The target is a LysR family transcriptional regulator from the PVC group of bacteria, and the sequence shown may be a single domain of it. The site is a largely helical surface, bordered by strands and loops, that mixes aromatic and aliphatic side chains with several positive charges.

Target sequence: MLQMTTTLSEVKPKCKLWLTSQTRQSPFGDGKWRLLKAIDQTGSLKAATELLGISYRKAWGDLKNVQTLLGADLIEKHRGGKQGGTTCLTPLGKKWLDAYTNFRSDIDTAMTTAYDKHIKELNTN

Starting minibinder, 73 residues long: MSLIEIIKKLVELIKELYEKNPELKNTYEFAKFEAEDFLEKYEKNGNKISEKELIDFLLFLIDVYEYFKSKMQ

Predicted starting complex, target first:
């Protein structure tokens, strides 16, 4: 049995996704989705940048670009507890995070289905 | 002028721009809180903050400043 047959049984399809518009060169996509998710999870831009391995400048640029495209803010500061405020998603930011998460999930399912239908049989064990 | 002194001055300039255009409140609140957190960290742990980290934060504030300027009439 060839070693490649065993390796191919572990192969999974993967894709990068993004949305674009006629007026923007910096579309919303997987990168900005991960940034919003990290902010939502950590409550901190700094912690989100550390989690994702990106700079403050990169994170701000991404947020500014998508907020400009949408014409509305996606993050805000809320004062919480005695240790200063937290960075939270606005209601619109939460809607985008949830919507894109579902979009990504549907695409991943479709991608897996297409892989199983057209590619997986090449990897018969 | 040190990088931390430049950072402090830039925060004040952003505040001045905000006062002239208060509709950018959410962006200002974000930049203000991030700068306060950064400066607090520097005062407590300044010898552990790298020049690269200072430069990265400075560049972030410059981008915020330019964003405010771009929204002025």
């Amino acid at each position: 049995m060839l070693q490649m047959t065993t390796t191919l049984s572990e192969v999974k399809p993967k894709c990068k996704l993004w949305l674009t518009s006629q007026t923007r060169q910096s579309p919303f996509g997987d990168g900005k989705w991960r940034l919003l998710k990290a902010i939502d999870q950590t409550g901190s831009l700094k912690a989100a940048t550390e989690l994702l391995g990106i700079s403050y400048r990169k994170a701000w640029g991404d947020l500014k670009n998508v907020q400009t495209l949408l014409g509305a803010d996606l993050i805000e500061k809320h004062r919480g507890g005695k240790q200063g405020g937290t960075t939270c998603l606005t209601p619109l930011g939460k809607k985008w995070l949830d919507a894109y998460t579902n979009f990504r999930s549907d695409i991943d399912t479709a991608m897996t289905t297409a892989y199983d239908k057209h590619i997986k049989e090449l990897n018969t064990n | 002028m040190s990088l931390i002194e430049i950072i402090k001055k830039l925060v004040e300039l952003i505040k001045e721009l905000y006062e002239k255009n208060p509709e950018l409140k959410n962006t200002y609140e974000f930049a203000k809180f991030e700068a306060e957190d950064f400066l607090e960290k520097y005062e407590k742990n300044g010898n552990k903050i790298s020049e690269k980290e200072l430069i990265d934060f400075l560049l972030f504030l410059i981008d915020v400043y330019e964003y405010f300027k771009s929204k002025m009439q």

Every structure and every effect on binding described here is computed rather than measured. Each variant is built on the best design so far, called the template, and is compared with it.

What do F33→Q and D37→E, both in helix 2, do to the starting design?

Prediction: The variant ranks higher and becomes the template. The starting design has no reliable placement on the target, whereas now Q33 lies against target K77 and hydrogen-bonds to the backbone of target G85, with E37 just brushing both. An amide can make a hydrogen bond that phenylalanine cannot, which may help, but the two edits share the credit.

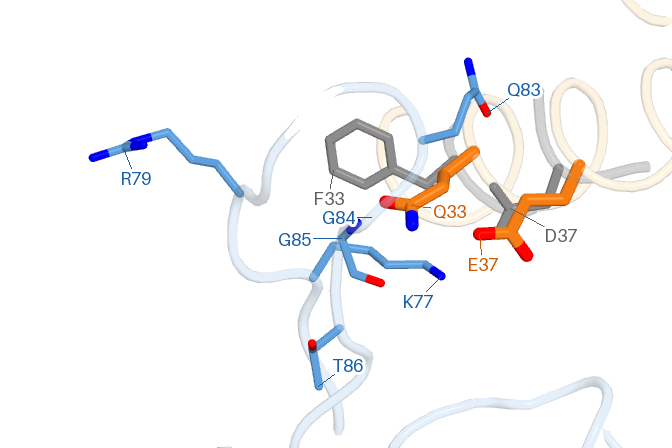
F33→Q and D37→E beside target K77, G85 and T86, with old side chains in gray, new ones in orange and target residues in blue. Each close-up shows one of several predicted models, with close polar atoms joined by dashes; a bond that most other predictions lack is treated as absent in the text.

How does the design fare with E34→T in helix 2?

Prediction: It outperforms the template in silico, and the edit is kept. E34 has a salt bridge to target K77 and both touches and hydrogen-bonds to target Y56; T34 instead nestles against target L45 and Y56. Binder E29 takes over the bridge to K77, while binder F30 moves from K77 to target L63. A compact, uncharged side chain probably suits this hydrophobic patch better.

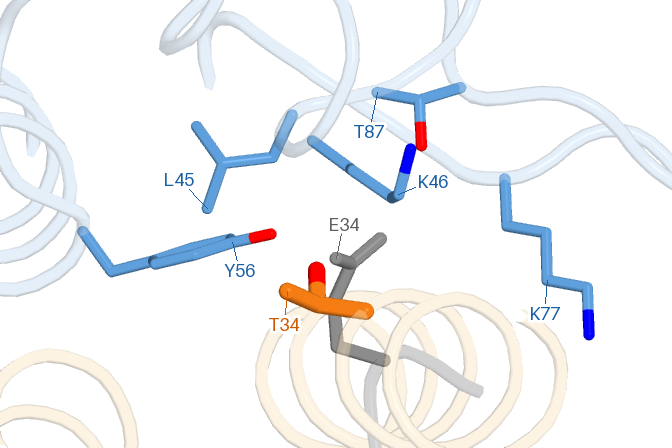
E34→T among target L45, K46, Y56, K77 and T87.

What follows from pairing N26→Q with E29→R in helix 2?

Prediction: This variant ranks far lower, and no dependable pose is found. In the template, N26 hydrogen-bonds to target D73 and touches target E76, while E29 pairs with target K77. Arginine would face a like charge and the longer amide may overshoot its partner, though either edit could be responsible.

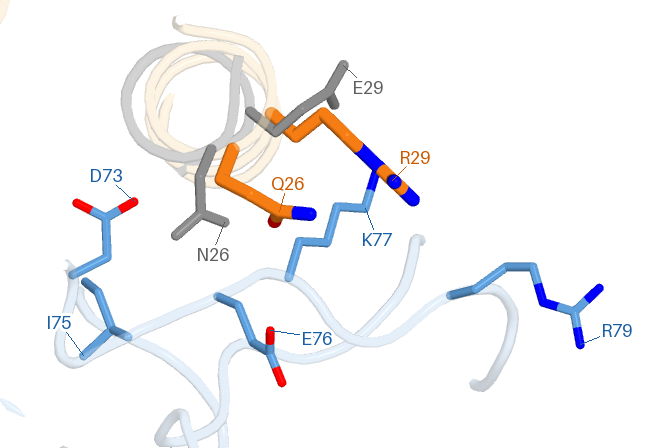
N26→Q and E29→R near target D73, E76, K77 and R79.

In helix 3, what is the effect of D56→E together with F60→K?

Prediction: The pair ranks far worse and leaves the binder's placement uncertain. D56 has no lasting target contact, but F60 rests against the rings of target Y56 and W60. Lysine would put a charge on that aromatic surface, close to target R57, which plausibly accounts for part of the loss.

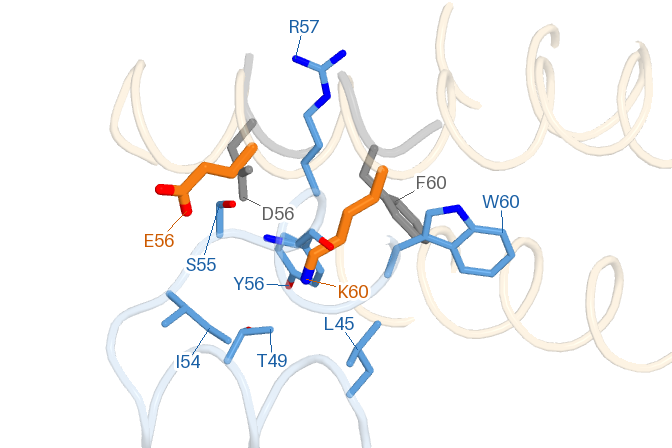
F60→K and D56→E laid onto the template's pose, with target Y56, R57 and W60.

Where does the charge reversal E53→K in helix 3 leave the design?

Prediction: It ranks lower. Neither side chain holds a steady contact with the target, so direct contacts do not explain the result. One possibility is that extra positive charge is unwelcome near a site already rich in it.

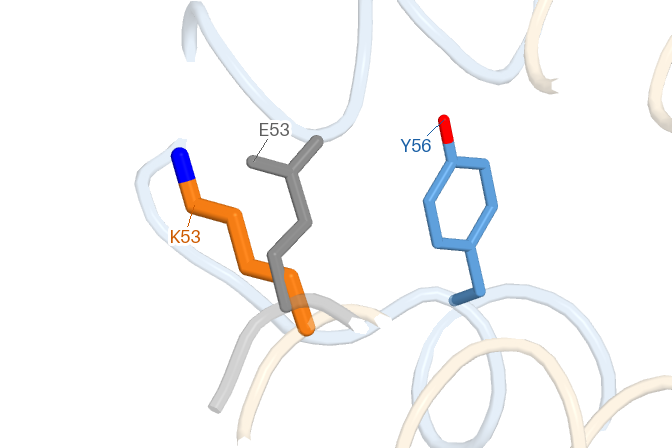
E53→K shown with target Y56.

What happens with E37→D, which restores the starting residue at this helix 2 position?

Prediction: The variant underperforms in silico. E37 hydrogen-bonds to target S44 and leans on target K46, and D37 retains only the latter contact. Binder E29 also loses its salt bridge to target K77, and binder Q33 switches its hydrogen bond from target T87 to K77. Since the charge is unchanged, glutamate's extra reach seems to be what matters.

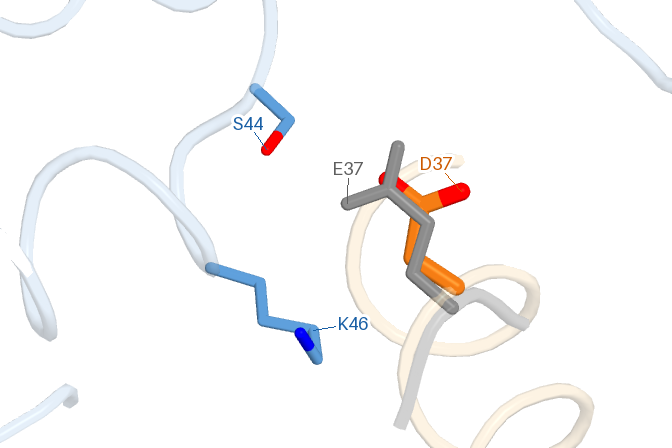
E37→D next to target S44 and K46.

How does D56→E in helix 3 fare on its own?

Prediction: It ranks worse than the template. Neither acid engages the target consistently, but binder F38 loses contact with target Y56, so the cost may be indirect. The drop is smaller than when F60→K accompanies this edit, which suggests that the lysine does harm of its own.

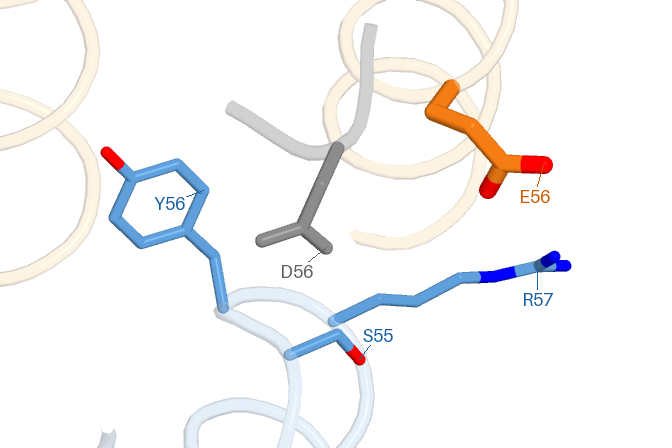
D56→E alongside target S55, Y56 and R57.

What comes of K41→P in helix 2 combined with V64→A in helix 3?

Prediction: The combination ranks lower. P41 still touches target K46 but lacks the salt bridge from K41 to target E50, and A64, like valine, touches target W60. The pose shifts: some contacts form, but binder N26 leaves target D73 and E76, and binder T27 leaves W60. Proline may distort the helix and alanine may fill too little space; their effects cannot be separated here.

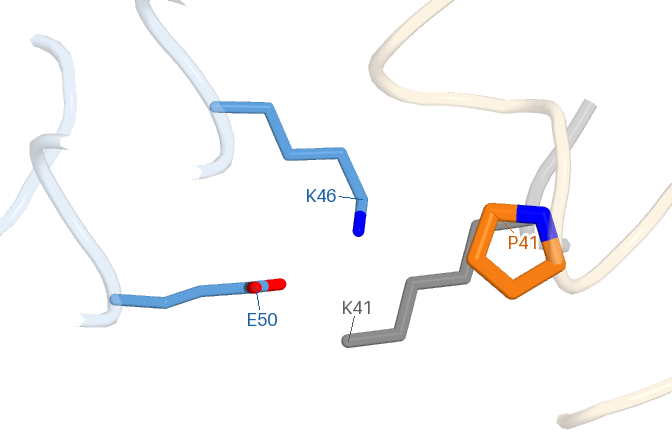
K41→P with target K46 and E50.

Does Q33→K in helix 2 change the ranking?

Prediction: Yes, the variant ranks worse. In the current template, Q33 sits against target T86 and hydrogen-bonds to target T87. K33 stays on T86 but bonds to the backbone of target G85 instead. The neutral amide appears to fit better, perhaps because it reaches T87 without bringing a positive charge near target K77.

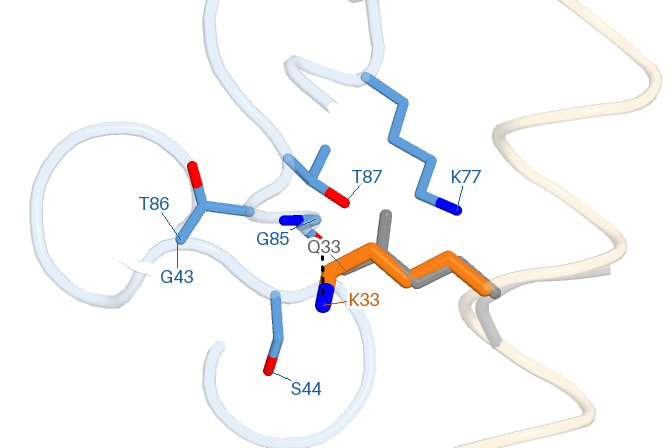
Q33→K near target K77, G85, T86 and T87.

What does T34→A do in helix 2?

Prediction: Alanine underperforms threonine in silico. T34 touches both target L45 and Y56, while A34 reaches only Y56. Binder E37 also loses its hydrogen bond to target S44, and binder N26 and E29 lose packing against target E76 and K77. Threonine's extra bulk may help seat the whole helix.

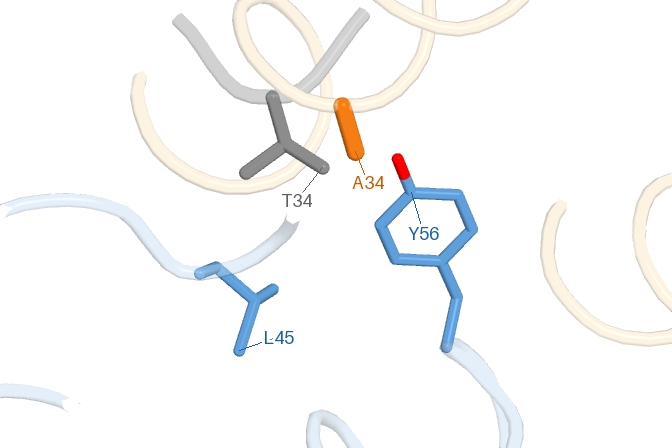
T34→A facing target L45 and Y56.

How about T34→V in helix 2, joined by D56→L in helix 3?

Prediction: The design ranks far lower, with no convincing placement on the target. Valine resembles threonine in shape and might cover target L45 and Y56 as T34 does, but it has no hydroxyl. Leucine removes an acid that lies near target R57, albeit without a stable contact. Either loss of polarity could matter.

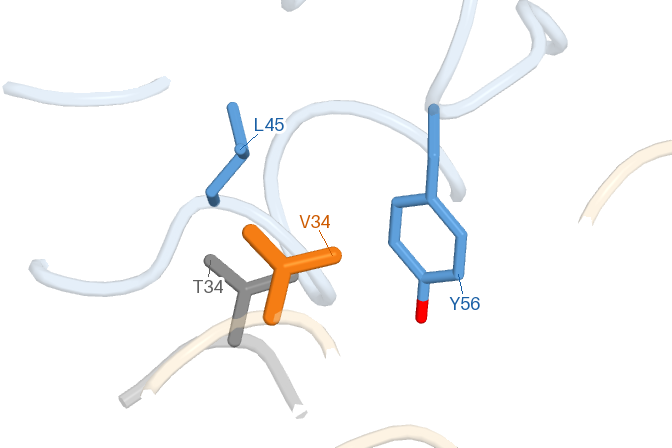
T34→V beside target L45 and Y56.

What is the result of F38→L in helix 2 plus D56→P in helix 3?

Prediction: This pair ranks far worse, and its pose is unresolved. F38 lies against target Y56, an aromatic pairing that leucine cannot reproduce. D56 has no regular partner to lose, but proline lacks the backbone NH that a helix uses for hydrogen bonding. Both are plausible causes.

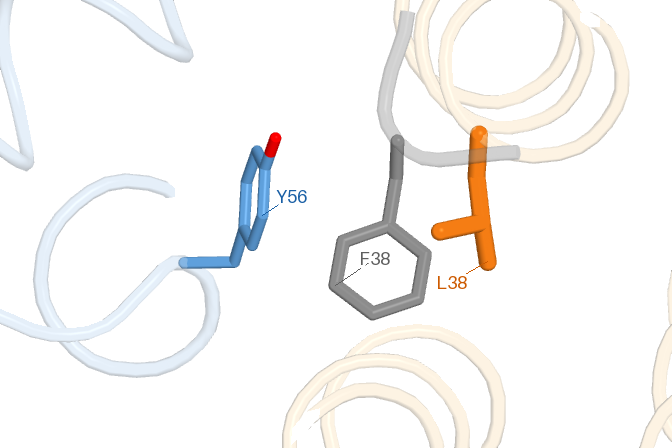
F38→L shown with target Y56.

How does K41→G in helix 2 perform alongside D56→E and F57→V in helix 3?

Prediction: Together they rank lower. G41 gives up the lysine's contacts with target K46 and E50, while V57, like F57, touches target Y56. E56 newly meets target S55 and Y56 and hydrogen-bonds to the backbone of target Y56 and R57, yet binder F38 and D63 lose their packing against those last two residues. New hydrogen bonds evidently need not outweigh losses elsewhere.

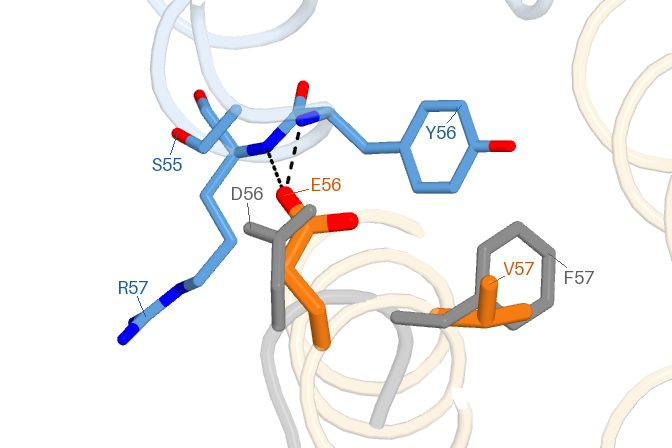
D56→E and F57→V with target S55, Y56 and R57.

What is the effect of F60→M in helix 3?

Prediction: Methionine ranks better, and this variant is the new template. M60 keeps the phenylalanine's contacts with target Y56 and W60 and adds target R57. Binder E53 now touches and hydrogen-bonds to Y56, and binder D56 bonds to the backbone of R57. A flexible hydrophobic chain may fit between the target's rings more easily, letting helix 3 settle in.

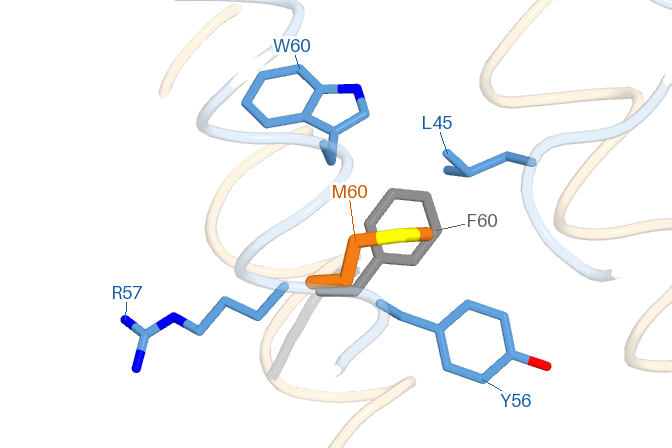
F60→M among target L45, Y56, R57 and W60.

Where do E29→P and E37→A in helix 2, with E53→D in helix 3, take the design?

Prediction: It underperforms by a wide margin in silico and has no trustworthy pose. Each glutamate has a target partner in the template: E29 pairs with K77, E37 bonds to S44 and E53 bonds to Y56. Removing or shortening these side chains could break those links, and proline may also strain the helix.

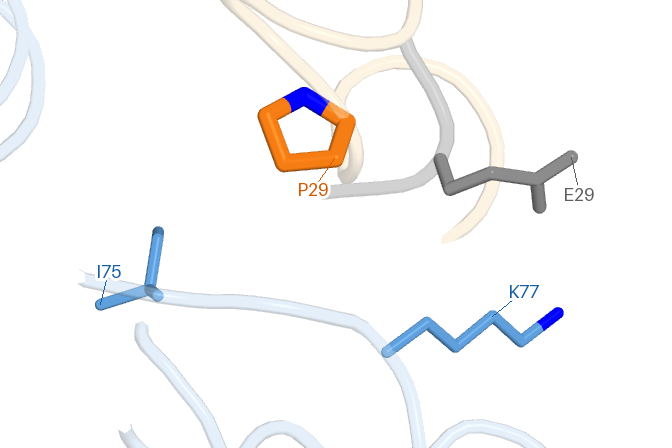
E29→P laid onto the template's pose, near target I75 and K77.

What happens when T27→S and F30→E in helix 2 accompany Y67→F in helix 3?

Prediction: The variant ranks far lower and cannot be placed with confidence. F30 occupies a mostly hydrophobic pocket formed by target L45, W60, L63, I75 and T87. T27 only grazes the target, and Y67 rests on target W60 and K64. Burying a charge in the pocket is the likeliest cause, although no variant tests it alone.

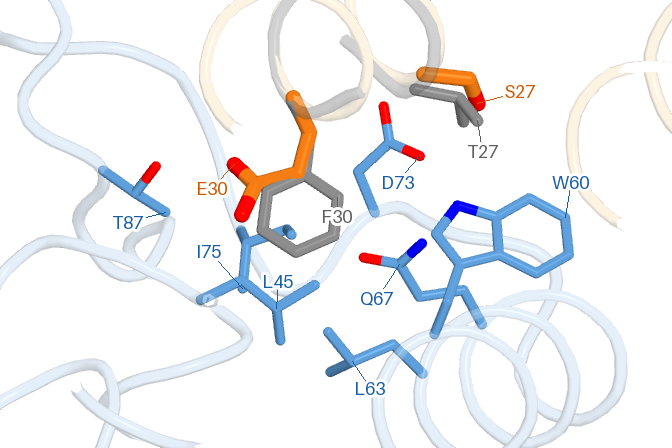
F30→E and T27→S laid onto the template's pose, with target L45, W60, L63, I75 and T87.

How do L59→Y and V64→L, both in helix 3, compare with the template?

Prediction: They rank far worse, and no clear binding arrangement emerges. In the template, L59 lies along target R57 and V64 against target W60. Both replacements are larger, so crowding on this face of the helix is a reasonable inference.

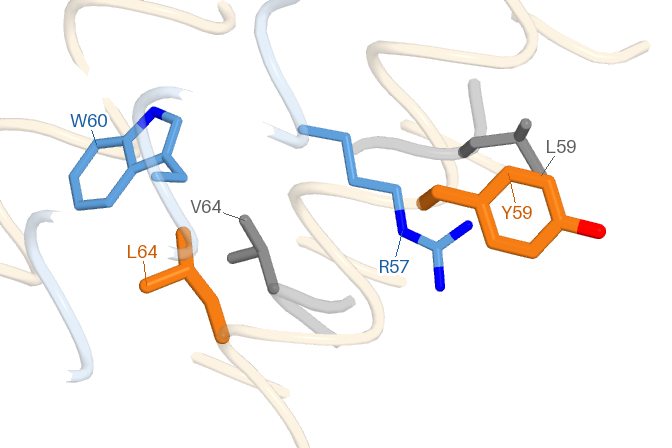
L59→Y and V64→L beside target R57 and W60.

What do E37→L in helix 2 and E53→L in helix 3 produce?

Prediction: The result ranks far lower, without a well-defined pose. Leucine side chains cannot make the hydrogen bonds from E37 to target S44 or from E53 to target Y56. The edits also remove negative charge facing a positive surface, which may add to the loss.

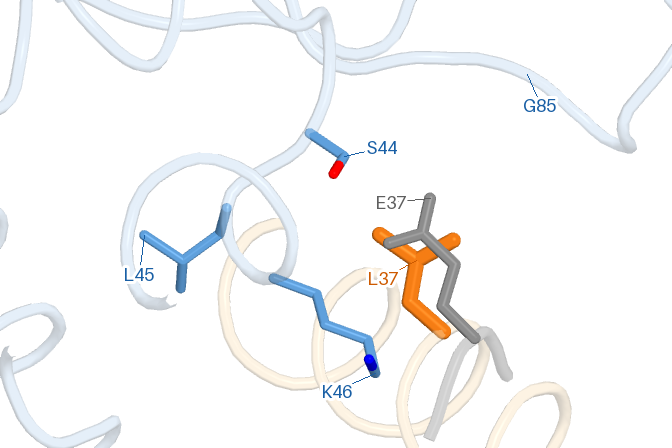
E37→L near target S44, L45, K46 and G85.

How does the design respond to E29→D and K41→E in helix 2, with F57→M in helix 3?

Prediction: It ranks higher, and all three edits are carried forward. K41 pairs with target E50 but sits near the like charge of target K46; E41 reverses this, bridging to K46 while lying near E50. D29 loses the salt bridge to target K77 and only skims it, and M57 keeps the phenylalanine's contact with target Y56. Binder T34 and F38 gain contact with K46 and binder N26 bonds to target Q67, although some contacts go, including that of T34 with target L45. Closer engagement of K46 may explain the gain, but no edit is isolated.

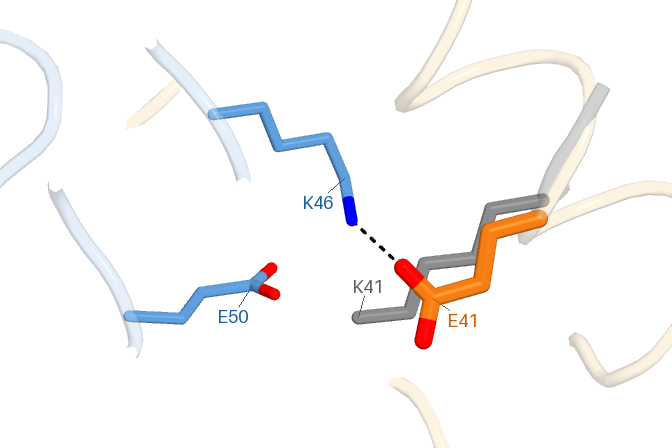
K41→E with target K46 and E50.

This last variant is the best overall. It ranks far higher than the starting design, has a confidently predicted interface, and carries E29→D, F33→Q, E34→T, D37→E, K41→E, F57→M and F60→M.

Final sequence: MSLIEIIKKLVELIKELYEKNPELKNTYDFAKQTAEEFLEEYEKNGNKISEKELIDMLLMLIDVYEYFKSKMQ

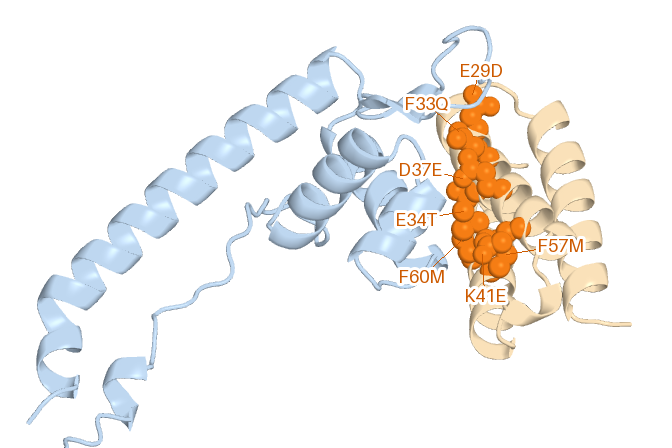
The whole final complex, with the target in pale blue, the binder in pale orange and the side chains that differ from the start as orange spheres.

The predictions favor a binder that lays two helices across target Y56 and W60 and the neighboring hydrophobic pocket. Binder F30 fills that pocket, F38 and M57 cover Y56, and T27, A31, V64 and Y67 surround W60. Binder position 60 spans both rings and does better with flexible methionine than with phenylalanine, while position 34 prefers compact threonine to glutamate or alanine.

Around this core, the favored side chains are polar and of suitable length: a neutral amide at binder position 33 for target T87, and glutamate rather than aspartate at 37 for target S44. The best design also uses N26 for target Q67 and D73, E41 for target K46, and D63 for target R57, though none is tested alone. At binder position 53 glutamate is preferred to lysine, and at 56 aspartate to glutamate.

The predictions argue against adding positive charge on the face that meets this site. With less certainty, because the edits come in combinations, they also disfavor a charge in the hydrophobic core, proline in either interface helix, greater bulk at binder positions 59 and 64, and hydrophobic replacements for the acids at the rim.